# Binder mutations against a SIS domain protein

The target is a SIS domain protein: MVKNMNNKEVLKEMLNREVNAVNNLSKVLDFDKIDKAVEKIANCKGNVIFAGCGSSSTAAFRAANIYNFLYIPSVAINVMNALHGEYGMIREGDIFIPISKSGNTEELVQSIPIAKKLGAYIIGLTENDNSYIAENSHIAITFNSLKELDDKDMVATSSTTCSSIILDIIGGAVMKKNNITDKDFKLIHPNGAVGQMLKD

The starting minibinder is: GREARERRRRFVERRLALVVRLVAAYFDNFRDLPEPRTSDGRAARLERFLEQLEAGEALGDAPAEQVEQLRQQARAVLAAHRFLKS

The two are predicted to dock like this:
Amino acid sequence: MVKNMNNKEVLKEMLNREVNAVNNLSKVLDFDKIDKAVEKIANCKGNVIFAGCGSSSTAAFRAANIYNFLYIPSVAINVMNALHGEYGMIREGDIFIPISKSGNTEELVQSIPIAKKLGAYIIGLTENDNSYIAENSHIAITFNSLKELDDKDMVATSSTTCSSIILDIIGGAVMKKNNITDKDFKLIHPNGAVGQMLKD
Amino acid sequence: GREARERRRRFVERRLALVVRLVAAYFDNFRDLPEPRTSDGRAARLERFLEQLEAGEALGDAPAEQVEQLRQQARAVLAAHRFLKS
């Protein structure tokens, strides 16, 4: 198969696999847990703190940027290079969202008891139901991104796409609950809209 | 109207506080400073942070990519703060 496929056929196959992984989310997600996460975030008086390592840190930073546009005060932390001071920013009433495909990333495992002791609510995002993150989060959102695009199932492609989509739908639902309008969005949009509004 | 302006103000106030705490987490020059109690104080803290970054005087061990993201976050929240004051 791969030996006989031209470049365009390979591209279409890769796209189809990504589409299938995303479509599968509707089958594997527990939307009652998603709804509870939306409610918790919508009622949050603190900040949402995303945390990840490696590829999951990319999903974390993407989510924090988007959530701020949706009027959900957020920051992302990359725990691969964690400093003890970074956990000191967590306050009671915050929501901590560790993101890990395996659910057993050592730095995130160490962070959850600390975040809980500081009074944060834990919403974990993982593909492993039997992981530390799945078992030790107040809400554990678990999913299955099927196989990654590389032959050895090792490079976070589909998994990062799927985790990002899950965080997007949660943020979008929170935005709707909070009645965020086009005028609110224009104030904080980074690409020219804020600059245009500030000049006016 | 009034509700929208108050919603925007509360969001910006929370963002200012959050970015100040992040600066204190990553930069030695800011780590031990008392946290400002007002929005204007937080804005002044972030203005000082951006000045020190420009001068090459902000000392920390965060990766360059994280520093740049923090710079952009500080700039964005300061712009929003100034807009809401006007």

Every structure and every verdict on binding here comes from computation, not from experiment.

1. What does Arg7Asp, in the binder's first helix, do? It is predicted to weaken binding, so the starting design remains the running best. Arg7 forms a salt bridge with target Asp184. The mutant cannot be placed reliably on the target, so any explanation is an inference, but aspartate would remove that pairing and bring two negative charges together.

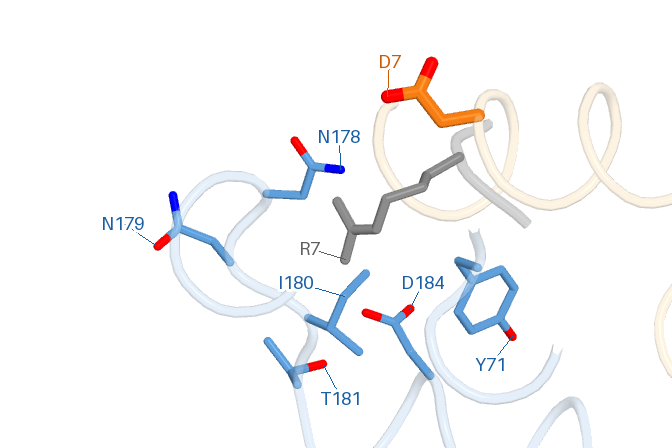
Arg7Asp near target Tyr71, Ile180 and Asp184, with the old side chain in gray, the new one in orange and target residues in blue. Throughout, dashed lines are the polar contacts of just the one model drawn; the description keeps to bonds found in a majority of the models.

2. How does Arg7Ser fare at the same position? It comes out far behind in the prediction and is dropped. Again the model settles on no trustworthy arrangement. Serine is uncharged, so repulsion cannot account for both results. The likelier common cause is the loss of arginine's long, positive side chain, which reaches target Asp184.

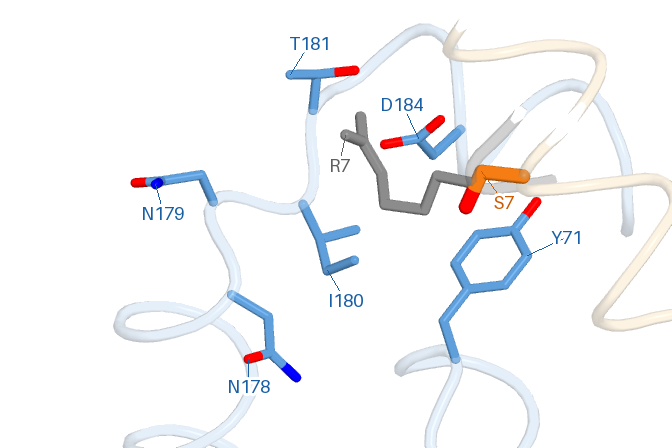
Arg7Ser, shown with target Tyr71, Asn178, Asn179 and Asp184.

3. What follows when Phe11Ile and Arg14Phe are made together in the first helix? The pair is predicted to weaken binding greatly and is not kept. In the running best, Phe11 lies against target Asn68, Tyr71, Pro73 and Ile188, while binder Arg14 touches Pro73 and hydrogen-bonds to the backbone of target Gly46. Phenylalanine's side chain cannot make that bond, but the mutant's placement is uncertain, and neither mutation can be blamed alone.

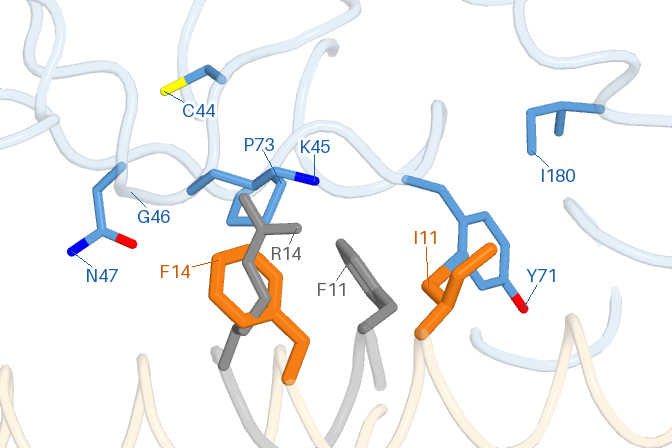
Phe11Ile and Arg14Phe beside target Gly46, Asn47, Tyr71 and Pro73.

4. What is the effect of Phe11His alone? It is predicted to strengthen binding and gives a new running best. His11 keeps phenylalanine's contacts with target Asn68, Tyr71 and Pro73, trades Ile188 for Ile72, and adds a hydrogen bond to the Asn68 backbone. A flat ring with a polar edge may suit this spot. Salt bridges also shift: binder Arg21 gains one with target Asp94, and binder Arg8 loses one with target Asp184.

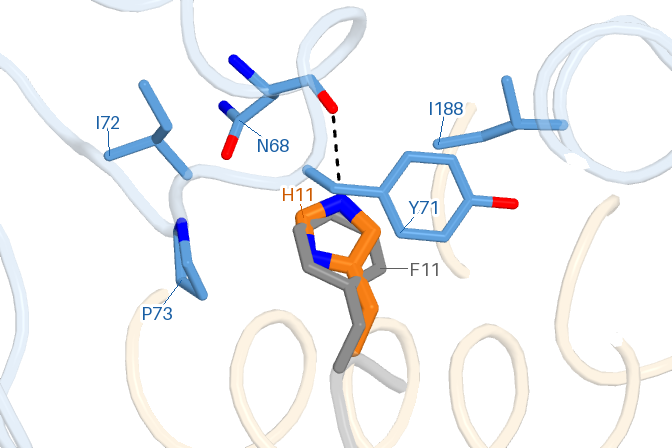
Phe11His among target Asn68, Tyr71, Ile72, Pro73 and Ile188.

5. How does Gln69His, in the binder's third helix, compare? It comes out far ahead in the prediction and is carried forward. Glutamine rests only against target Phe61. Histidine keeps that contact, reaches target Val75 and Ala76, and hydrogen-bonds to the Ala76 backbone. The ring probably helps by bridging a target helix and strand. Nearby, binder Gln73 gains a hydrogen bond to target Asn68.

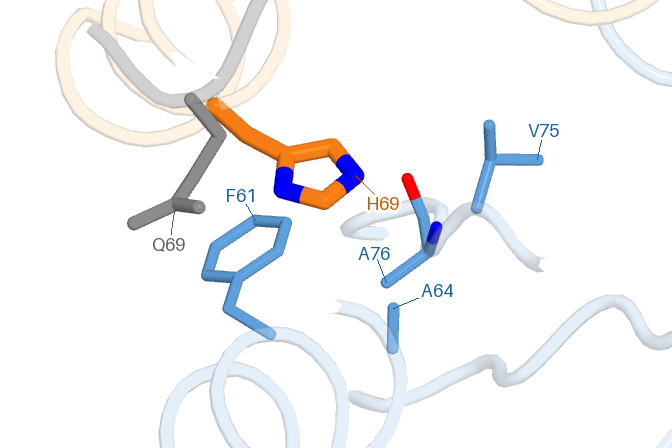
Gln69His with target Phe61, Ala64, Val75 and Ala76.

6. What happens with Leu18Phe, in the middle of the first helix? The mutation is predicted to weaken binding sharply, and leucine stays. Leu18 sits against the target's strand residues Asn47, Ser74 and Val75. Phenylalanine touches these as well as Ile49 and Met89, so lost contacts do not explain the result. One possibility is that the ring is too bulky for the helix to sit comfortably.

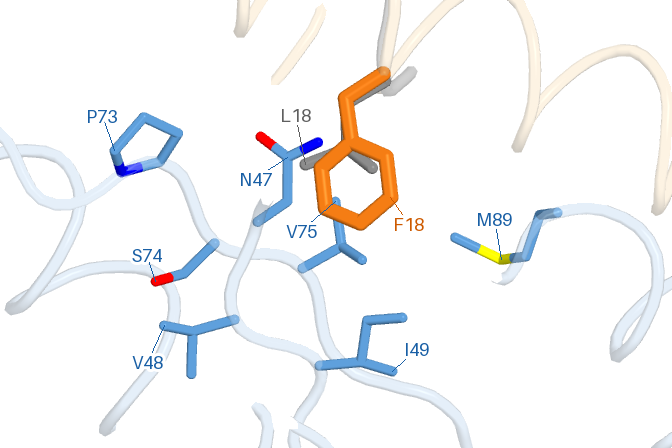
Leu18Phe facing target Asn47, Ile49, Ser74, Val75 and Met89.

7. Where does Pro63Thr, in a binder loop, leave the design? It comes out far behind in the prediction and is discarded. Proline only grazes target Asn78 and Asn81, whereas threonine settles against Asn81, and binder Gln73 gains a hydrogen bond to target Asn65. These contacts give no reason for the decline. Proline's rigidity may help shape the loop leading into the third helix.

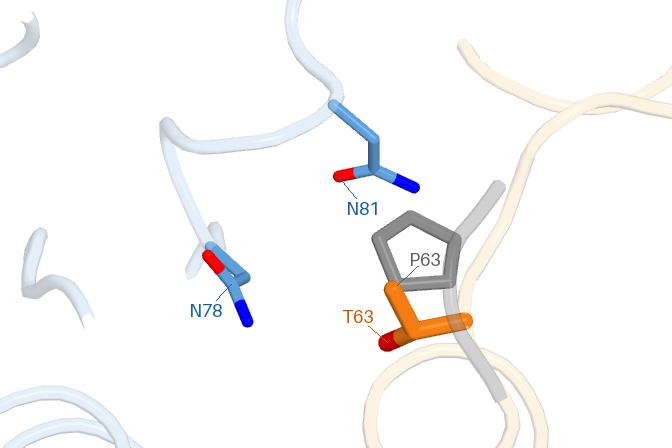
Pro63Thr next to target Asn78 and Asn81.

8. What do Leu18Gly in the first helix and Ala80Leu in the third do together? They are predicted to strengthen binding, and both join the running best. Glycine gives up leucine's packing and just brushes target Asn47, Val75 and Met89. Binder Leu80 presses against target Leu187 and Ile188, where alanine hardly reached Ile188. Binder Arg14 gains hydrogen bonds to target Lys45 and Asn47, while binder Arg21 and Gln73 lose polar contacts. Added hydrophobic packing, relief of crowding, or both could be responsible.

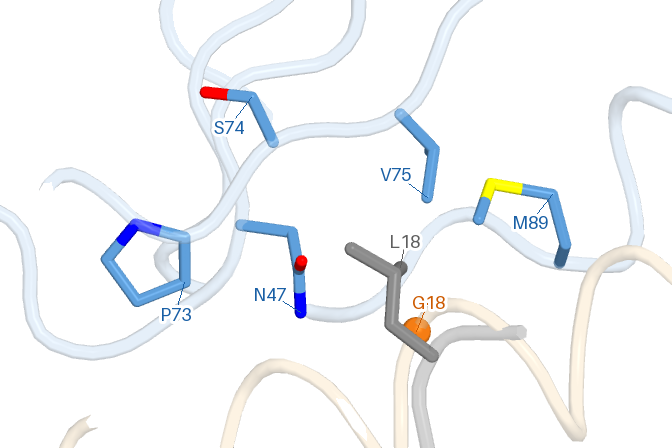
Leu18Gly with target Asn47, Ser74, Val75 and Met89.

9. How does the design respond to Arg14Met? Predicted binding is about the same, and the running best keeps arginine. Arg14 hydrogen-bonds to the backbone of target Cys44 and Lys45. Methionine loses those bonds but lies along target Gly46, Asn47 and Pro73, and the bond from the binder's backbone to Asn47 survives. Packing by a long, flexible side chain seems to offset the loss.

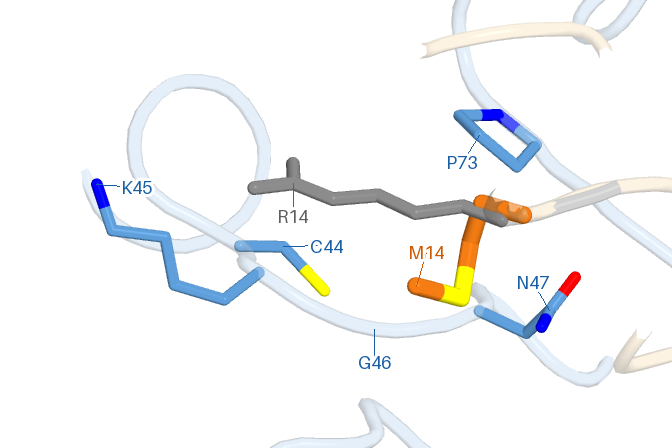
Arg14Met alongside target Cys44, Lys45, Gly46, Asn47 and Pro73.

10. What comes of pairing Arg8Leu with Tyr26Asn in the first helix? The design comes out roughly level in the prediction, so neither is adopted in this round. In the running best, Arg8 touches target Tyr71, Lys183 and Leu187 and again pairs with Asp184. Leucine gives up the salt bridge and nestles among Tyr71, Leu187 and Ile188. Binder Asn26 loses tyrosine's contact with target Glu86 and its bond to the Asn78 backbone. The effects may cancel, or both may be small.

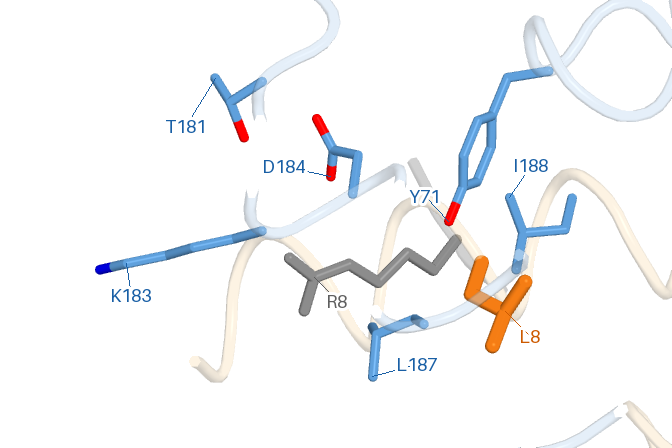
Arg8Leu near target Tyr71, Lys183, Asp184, Leu187 and Ile188.

11. What about Gln66Met with His69Tyr, both in the third helix? Predicted binding hardly changes, and the running best stands. Met66 still touches target Phe61 but loses glutamine's contact with Ile77 and its bonds to the backbone of Ala76 and Asn78. Binder Tyr69 loses target Val75 yet keeps histidine's Phe61 contact and Ala76 backbone bond. This suggests that another polar ring can serve at position 69, although the pairing hides the separate effects.

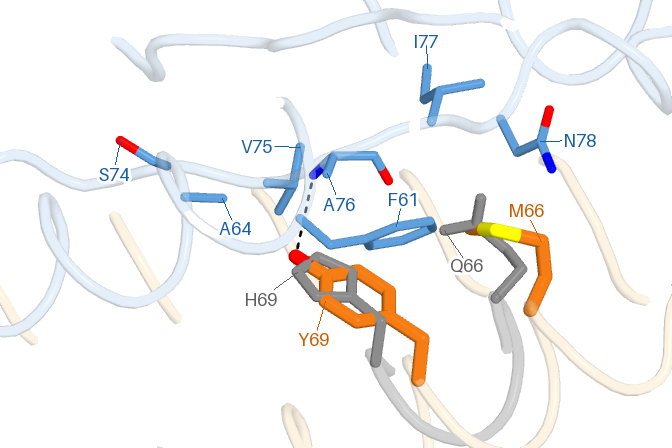
Gln66Met and His69Tyr with target Phe61, Val75, Ala76, Ile77 and Asn78.

12. How do His11Phe, Tyr26Gln and Gly60Ser fare as a set? They finish about even with the running best in the prediction and are set aside. Phe11 keeps the packing against target Asn68, Tyr71 and Pro73 without histidine's hydrogen bond. Binder Gln26 still meets target Glu86, and loop position 60 has no lasting contact before or after. New polar contacts from binder Arg14 and Arg21 may compensate, so histidine's advantage in round 4 could depend on context.

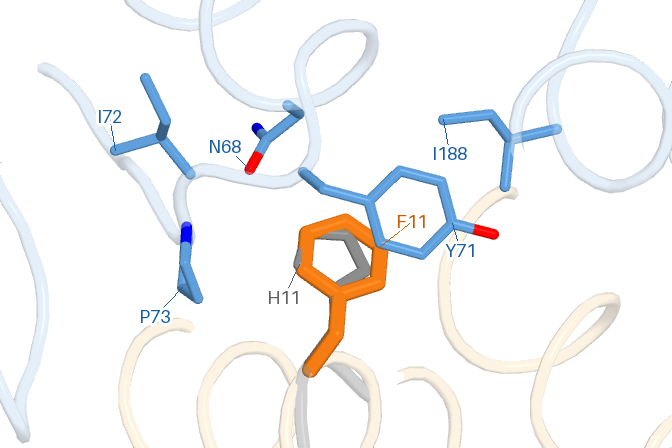
His11Phe among target Asn68, Tyr71, Ile72 and Pro73.

13. What does Gln73Ser do in the third helix? It leaves predicted binding essentially unchanged and is not taken up. Glutamine hydrogen-bonds to target Asn68, while the shorter serine makes no consistent contact. Elsewhere, binder Leu80 picks up target Val194. The glutamine's bond appears dispensable, perhaps because water can satisfy the same polar groups.

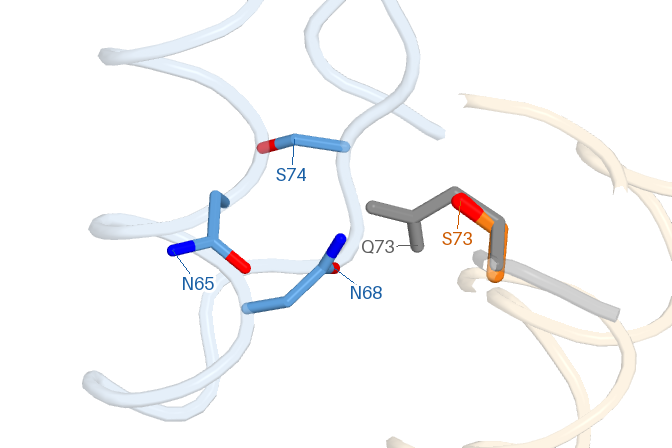
Gln73Ser near target Asn65, Asn68 and Ser74.

14. What is the result of combining Arg8Leu, Ala25Val and Ala76His? The combination comes out ahead in the prediction and becomes the running best. Leu8 again exchanges a salt bridge for a place among target Tyr71, Leu187 and Ile188, and binder Arg7 gains bonds to the backbone of target Asn178 and Asn179. Binder Val25 adds target Met89 to alanine's Glu86 contact. In the third helix, His76 touches target Phe69 and bonds to the Ile188 backbone, where alanine made no stable contact. All are plausible contributors, but none is tested alone.

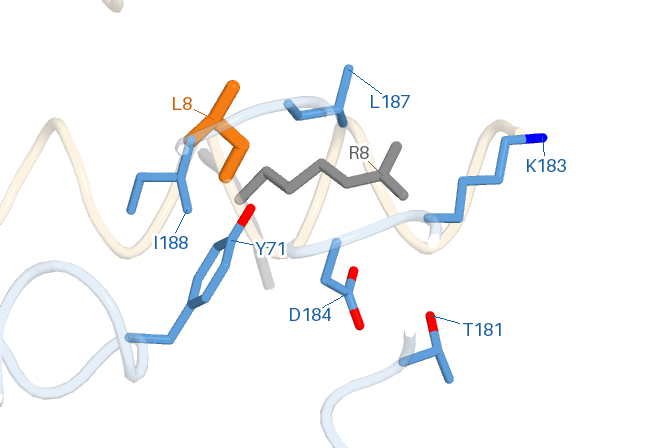
Arg8Leu beside target Tyr71, Asp184, Leu187 and Ile188.

15. How do Gly18Tyr and Leu22Val act together in the first helix? They are predicted to weaken binding, and neither is retained. Tyr18 reaches target Gly46 and hydrogen-bonds to Asp94 and the Asn47 backbone, much more than glycine offers. However, binder Val22 loses target Ile77, binder Arg14 loses its bonds to target Lys45 and Asn47, and binder Val25 leaves target Glu86. A large ring at position 18 may displace its neighbors, consistent with round 6, though the shorter valine could also matter.

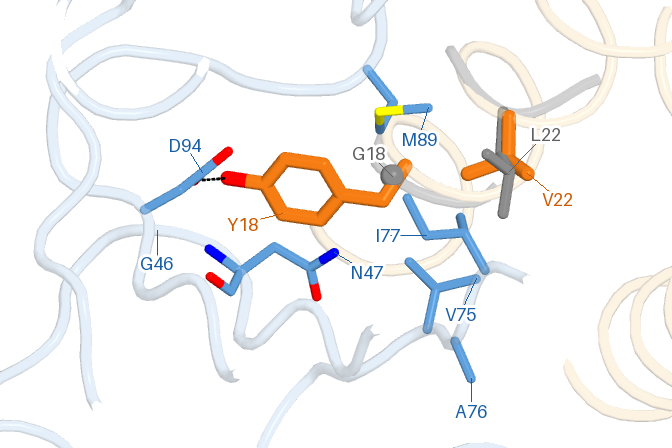
Gly18Tyr and Leu22Val facing target Asn47, Val75, Ile77, Met89 and Asp94.

16. What happens with Arg82Asp and Phe83Val, near the binder's C-terminus? The prediction is close to a tie, so the running best is unchanged. Asp82 loses arginine's contact with target Met197. Binder Val83 touches target Pro190 in place of Leu187, Ala193 and Met197, and binder Leu80 loses target Val194. These particular contacts at the edge of the interface seem to matter little.

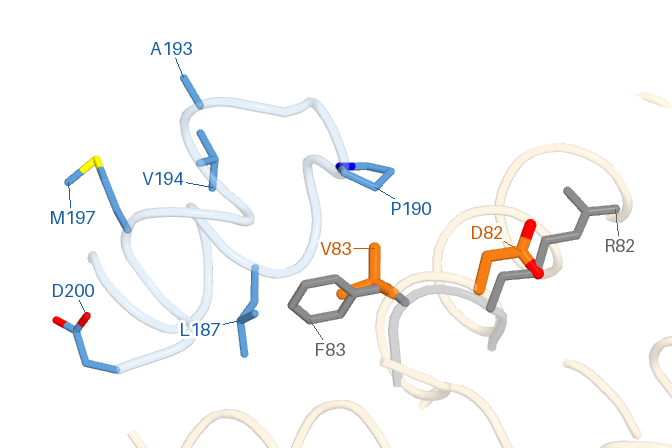
Arg82Asp and Phe83Val with target Leu187, Pro190, Ala193, Val194 and Met197.

The best design overall is the one from round 14, which comes out far ahead of the start in the prediction and has a confidently modelled interface. It carries Arg8Leu, Phe11His, Leu18Gly, Ala25Val, Gln69His, Ala76His and Ala80Leu.

Its sequence is: GREARERLRRHVERRLAGVVRLVAVYFDNFRDLPEPRTSDGRAARLERFLEQLEAGEALGDAPAEQVEHLRQQARHVLALHRFLKS

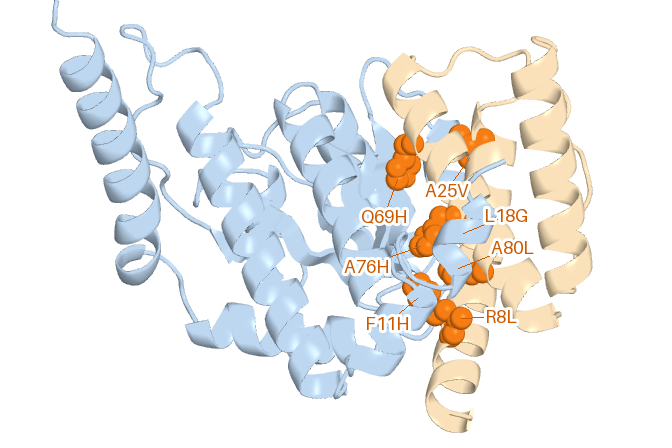
The whole final complex, with the target in pale blue, the binder in pale orange and the side chains that differ from the start as orange spheres.

For this target, the predictions favor a binder that engages through its first and third helices. The clearest preferences are arginine at binder position 7, opposite target Asp184, and a hydrogen-bonding ring at position 69, between target Phe61 and the Ala76 backbone. Position 11 suits a flat ring against target Asn68, Tyr71 and Pro73, with histidine ahead of phenylalanine when that is the only change. Position 14 accepts a long, flexible side chain, either arginine or methionine.

With less certainty, because these mutations come in groups, the predictions favor leucines at binder positions 8 and 80 around target Ile188, glycine at 18, valine at 25 beside target Met89, and histidine at 76 beside target Phe69. Binder positions 26, 66, 73, 82 and 83 appear more tolerant.

The predictions argue against aspartate or serine at binder position 7, Phe11Ile combined with Arg14Phe, large aromatic side chains at 18, and threonine in place of Pro63. At both 18 and 63, designs that touch more of the target still come out behind, so an added contact is not enough to expect stronger binding.